# A minibinder for 6-carboxy-5,6,7,8-tetrahydropterin synthase

The target is 6-carboxy-5,6,7,8-tetrahydropterin synthase.

Target sequence: MNKLSFYLSRNFTFDAAHRIIDYSGKCENLHGHTYKLTVTITGKLKSDGMVLDFAILKQIVEENVLERLDHKYLNDVFENPTTEIIAHWIFEKLQKPFEEVNCSIYEVDLTEGVNNKVSIKNERRSE

Starting binder: NEFYPGATPEQGRHSAYILLKVLAYSMRKARRAIARENTEADRADFRERRGMYRELLPYWLANQ

All structures and binding outcomes here are computed predictions, with no experimental measurement behind them.

## The first helix and the target around His31

Q: The starting binder has no reliably modelled position on the target, so the contacts of its first-helix Leu19 are unknown. What does L19V do?

A: The mutation is predicted to stabilize the complex and gives the new running best. Val19 rests against target Leu30 and His31, suggesting that a shorter nonpolar side chain fits here more easily.

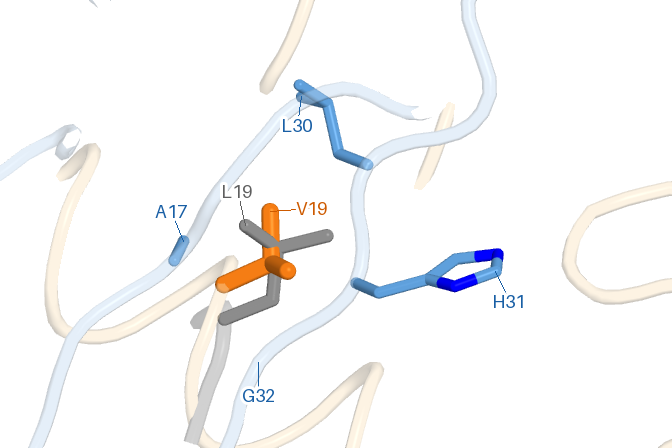
L19V beside target Leu30 and His31, with the old side chain gray, the new one orange and target residues blue. The close-ups each come from a single predicted structure, whose polar contacts are dashed; only those that persist from model to model count as bonds in the text.

Q: Binder Ile18 lies against target Asp15, Ala16, Gly32 and His33. How does I18Q fare?

A: It is a poorer predicted binder, so Ile18 stays. The variant cannot be placed with confidence, perhaps because flexible, polar glutamine replaces a firm nonpolar contact.

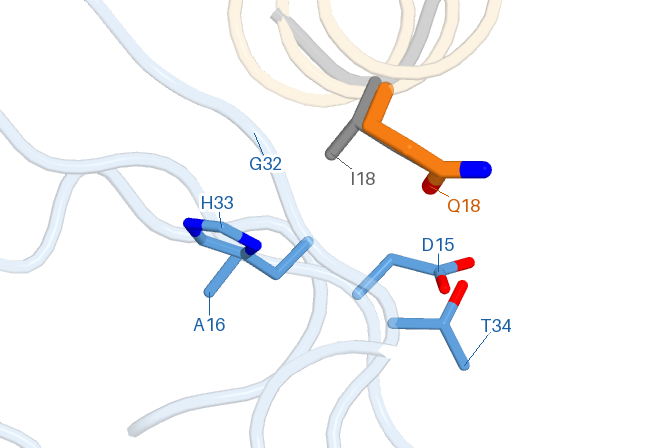
I18Q near target Asp15, Gly32 and His33.

## The helices and the target from His71 to Asp76

Q: Arg49, on the binder's second helix, forms a salt bridge with target Asp76. What follows from R49Y?

A: This step is expected to help and is carried forward. Tyr49 hydrogen-bonds to Asp76 and leans on target Tyr73, so its ring probably adds packing while its hydroxyl preserves a polar link. Binder Lys21 and Met52 also reach target Asp15 and Leu30 respectively, while binder Ile18 leaves target Ala16.

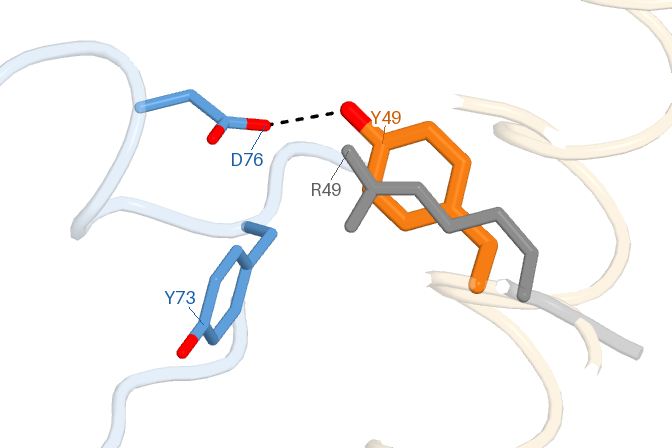
R49Y with target Tyr73 and Asp76.

Q: Binder Val19 touches target Leu30 and His31, and binder Val22 touches target Ala16, Ala17 and His71 through Tyr73. What about V19T+V22S?

A: The pair is predicted to destabilize the complex and is dropped. Thr19 meets target Ala17 and Leu30 and hydrogen-bonds to the Gly32 backbone, but Ser22 retains only target His71. Lost nonpolar packing may outweigh the new bond, though neither mutation is isolated.

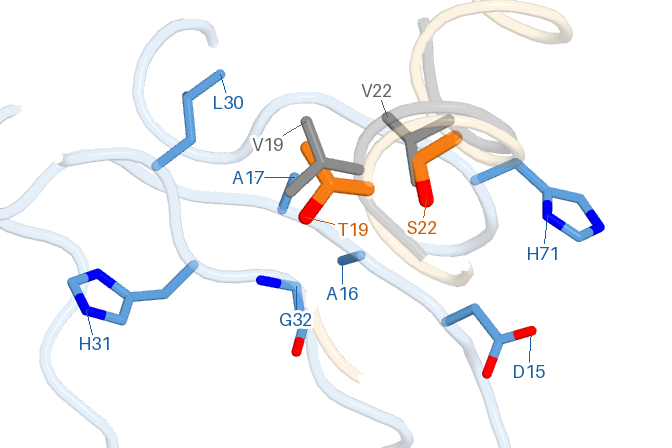
V19T+V22S among target Ala17, Leu30, Gly32 and His71.

Q: Binder Tyr25, on the first helix, sits against target His71. Does Y25V matter?

A: Predicted binding is about the same, and the running best keeps Tyr25. Valine still reaches His71, so the ring seems dispensable.

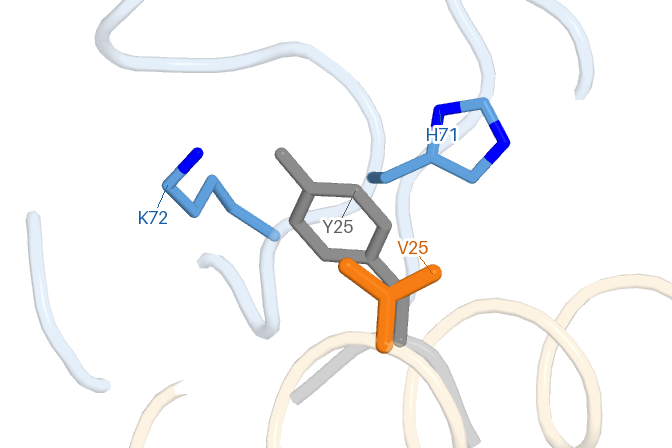
Y25V beside target His71 and Lys72.

## Around the target's Leu30 loop

Q: On the binder's first helix, Ser15 hydrogen-bonds to the target's Gly32 backbone, and Ile18 touches target Asp15, Gly32 and His33. What does S15Q+I18H do?

A: It is expected to hurt greatly and is discarded. No dependable binding arrangement emerges. Larger polar side chains may crowd the surface around Gly32, but this step cannot apportion the blame.

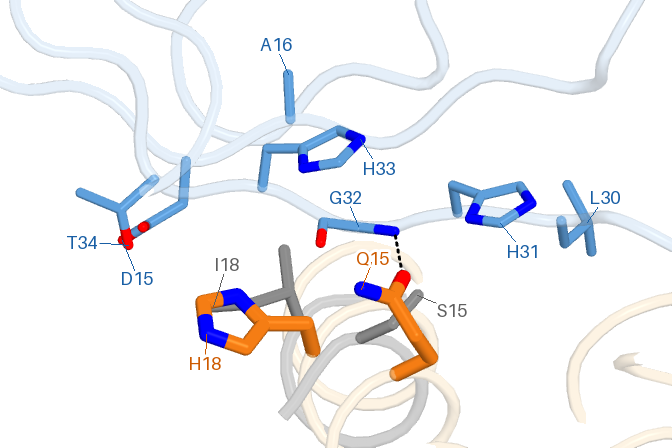
S15Q+I18H near target Asp15, Gly32 and His33.

Q: Phe3, in the binder's opening loop, contacts target Cys27 and Glu28. How does F3Y compare?

A: This is a better predicted binder and becomes the running best. Tyr3 lies along target Asn29, Leu30 and His31, hydrogen-bonding to the Leu30 backbone and, through its own backbone, to Asn29. Binder Tyr4 gives up its bond to Leu30. The added hydroxyl plausibly favors a different seating of the loop.

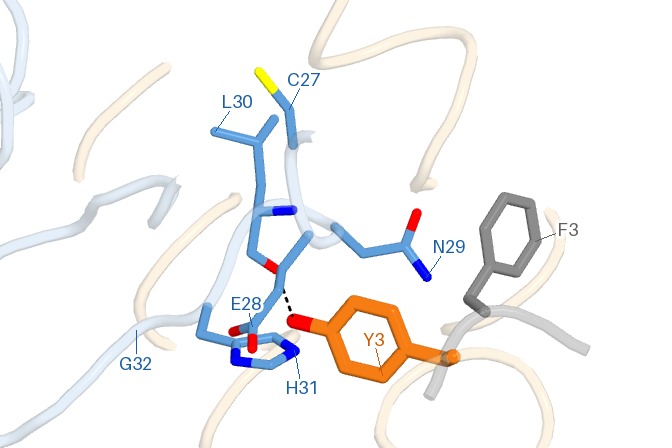
F3Y along target Cys27 through Gly32.

Q: Binder Tyr3 holds target Asn29 through His31, while binder Val22 meets target Ala16, Ala17, His71 and Lys72. What comes of Y3W+V22W?

A: The pair is predicted to destabilize the complex severely, and neither mutation is kept. Trp3 sits at target Cys27 and Glu28 without tyrosine's hydrogen bonds, and Trp22 shifts to target Leu30, Lys72 and Tyr73. Binder Lys21 and Tyr25 also lose packing. Either large ring could be displacing its neighbors.

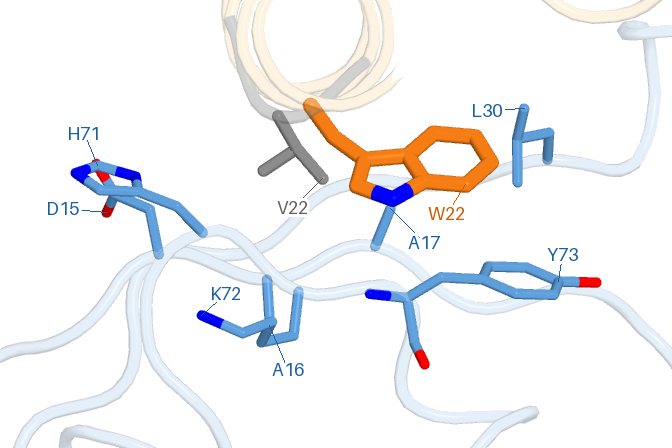
V22W among target Ala16, Leu30, Lys72 and Tyr73.

Q: Leu56, on the binder's second helix, makes no consistent contact with the target. What is the effect of L56V?

A: The mutation is expected to help and joins the running best. Val56 reaches target Leu30. Elsewhere, binder Glu55 gains a salt bridge with target Arg19, binder Val22 meets target Asp15, and the binder's Tyr3 backbone bonds to target His31. The smaller side chain may let the helix settle closer.

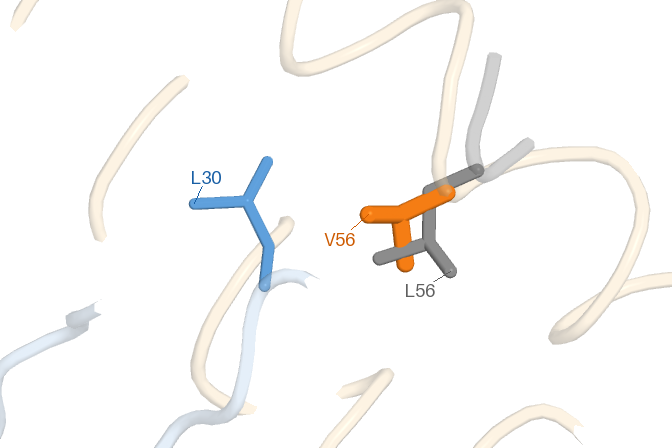
L56V beside target Leu30.

Q: Binder Ser15 bonds to the target's Gly32 backbone, while Asp45 on the binder's second helix has no lasting target partner. What does S15T+D45K bring?

A: The result is a better predicted binder, and both mutations carry forward. Thr15 keeps the bond and Lys45 forms a salt bridge with target Asp76, although binder Tyr3 loses some contact with target Leu30 and His31. Charge complementarity is a plausible reason, but threonine may also contribute.

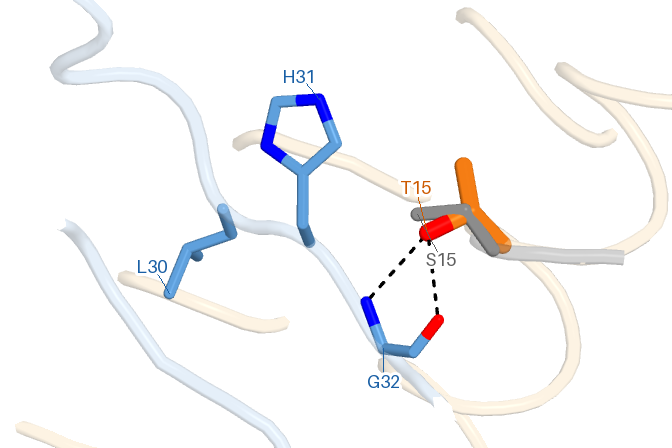
S15T near target Leu30, His31 and Gly32.

Q: On the binder's second helix, Met52 touches target Leu30 and Tyr73, and Val56 shares Leu30. How does M52V+V56Y fare?

A: This step is expected to hurt badly and is set aside. Val52 only grazes target Arg19, Cys27 and Leu30, while Tyr56 rests on Cys27. Together they appear to dismantle the nonpolar cover over Leu30.

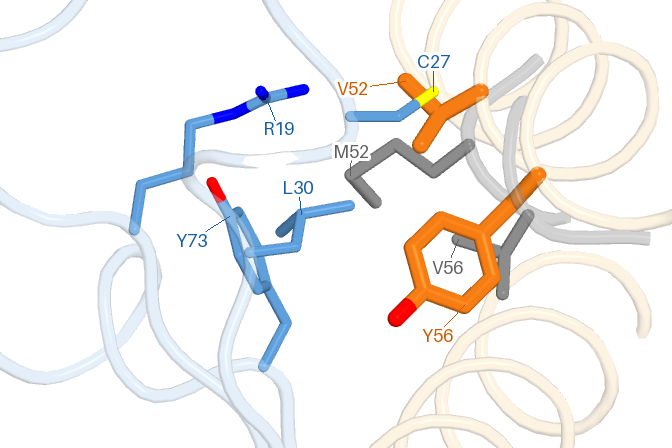
M52V+V56Y with target Arg19, Cys27, Leu30 and Tyr73.

Q: Binder Tyr3 bonds to target Asn29 and the Leu30 backbone, and binder Val19 touches target Leu30 and His31. What happens with Y3F+V19T?

A: It is a poorer predicted binder, so the running best stands. Phe3 keeps the Asn29 contacts but lacks the bond to Leu30. Thr19 trades His31 packing for a bond to the target's Gly32 backbone. Either loss could be responsible, and the first agrees with the earlier preference for tyrosine.

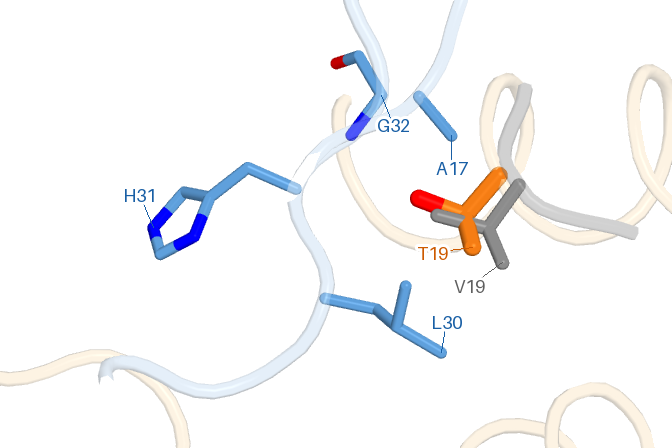
V19T beside target Leu30, His31 and Gly32.

## The charged flanks

Q: Ser26 on the binder's first helix brushes target His71 and Lys72, and Glu48 on its second lies near the similarly charged target Asp76. What does S26T+E48V do?

A: Predicted stability is essentially unchanged, and the pair is not adopted. Thr26 remains peripheral, and Val48 finds no regular partner. Any relief of repulsion may be offset by the loss of binder Lys45's salt bridge and of binder Ile18's contact with target Asp15.

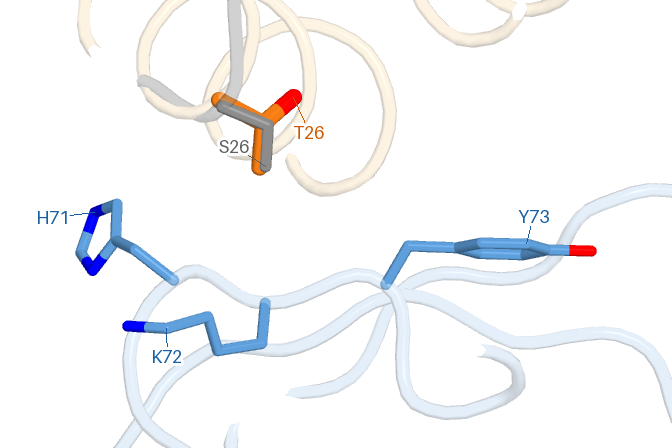
S26T near target His71, Lys72 and Tyr73.

Q: Lys21, on the binder's first helix, lies against target Asp15 and forms a salt bridge with it. What about K21R?

A: It is a comparable predicted binder, and Lys21 stays. Arg21 leaves Asp15 and merely skims target His71, which suggests that this salt bridge contributes little.

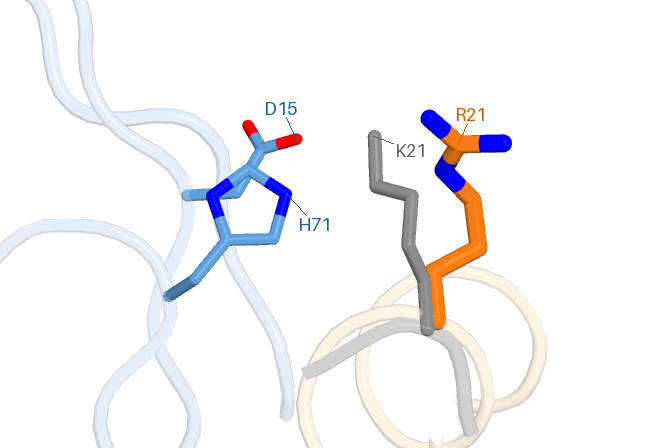
K21R with target Asp15 and His71.

## The target's strand from His31 to Thr34

Q: Binder Ile18 covers target Asp15, Gly32 and His33. How does I18F compare?

A: The mutation is predicted to destabilize the complex greatly and is rejected. Phe18 keeps those partners and adds target Thr34, but binder Thr15 loses its bond to Gly32, and binder Lys21 its packing against Asp15. The ring may wedge the helix away.

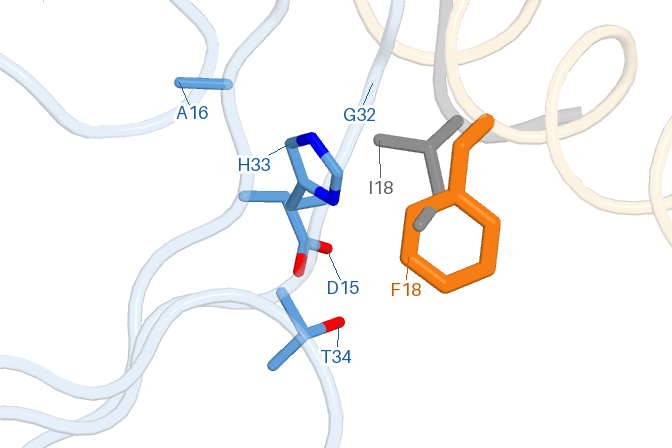
I18F near target Asp15, Gly32, His33 and Thr34.

Q: Tyr4, in the binder's loop, hydrogen-bonds to the target's Leu30 backbone and rests on target His31. What follows from Y4I?

A: This is a far poorer predicted binder, so Tyr4 remains. Ile4 still touches His31 but makes no hydrogen bond. Tyrosine's hydroxyl, its flat ring or both probably anchor the loop.

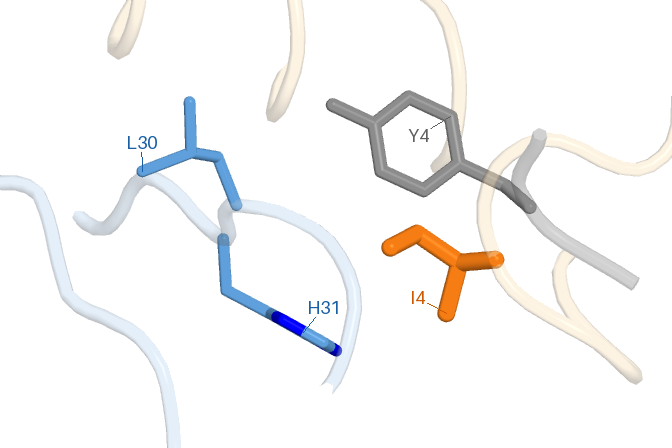
Y4I beside target Leu30 and His31.

Q: With binder Ile18 against target Asp15, Gly32 and His33, what does I18H do by itself?

A: It is expected to hurt and is not kept. His18 retains Gly32 and His33 and hydrogen-bonds to target Thr34, but leaves Asp15. Taken with glutamine and phenylalanine, this suggests a site suited to a medium-sized aliphatic side chain.

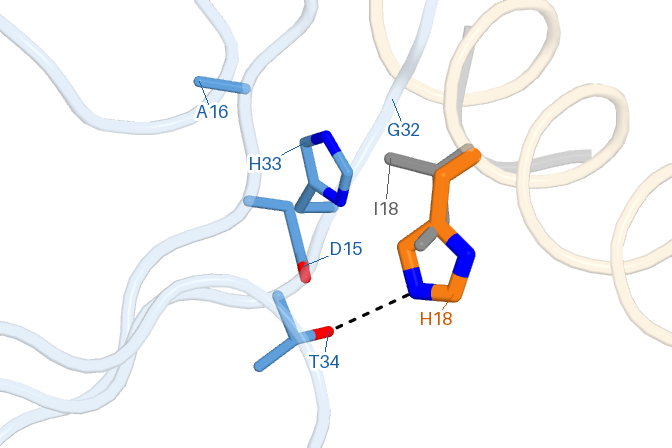
I18H near target Asp15, Gly32, His33 and Thr34.

## The whole interface

The overall best carries F3Y+S15T+L19V+D45K+R49Y+L56V. It is a far better predicted binder than the start, with a confidently modelled interface.

Final binder: NEYYPGATPEQGRHTAYIVLKVLAYSMRKARRAIARENTEADRAKFREYRGMYREVLPYWLANQ

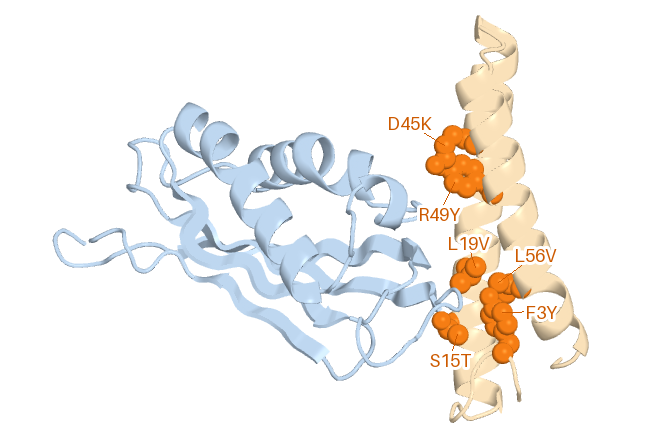
The final complex, with the target pale blue, the binder pale orange and side chains that differ from the start as orange spheres.

On the binder's first helix, the predictions favor compact, branched nonpolar residues: Ile18 over target Gly32 and His33, Val19 against target Leu30 and His31, and Val22 between target Ala16 and His71. In the binder's loop, they favor Tyr3 and Tyr4, which both hydrogen-bond to the target's Leu30 backbone. A small hydroxyl side chain at binder position 15 similarly bonds to target Gly32.

On the second helix, they favor binder Tyr49 at target Tyr73 and Asp76, and binder Met52 and Val56 over target Leu30. Binder Lys45 and Glu55 complement target Asp76 and Arg19. The evidence for binder positions 15, 22, 45 and 52 comes only from paired mutations, and Glu55 is never varied. Binder positions 21, 25, 26 and 48 tolerate the replacements tried.

The predictions disfavor polar or aromatic residues at binder position 18, loss of either loop tyrosine, and combinations that make Val19 and Val22 polar or put large rings at 22 or 56. An extra hydrogen bond or contact does not appear to pay when it disturbs the fit around it.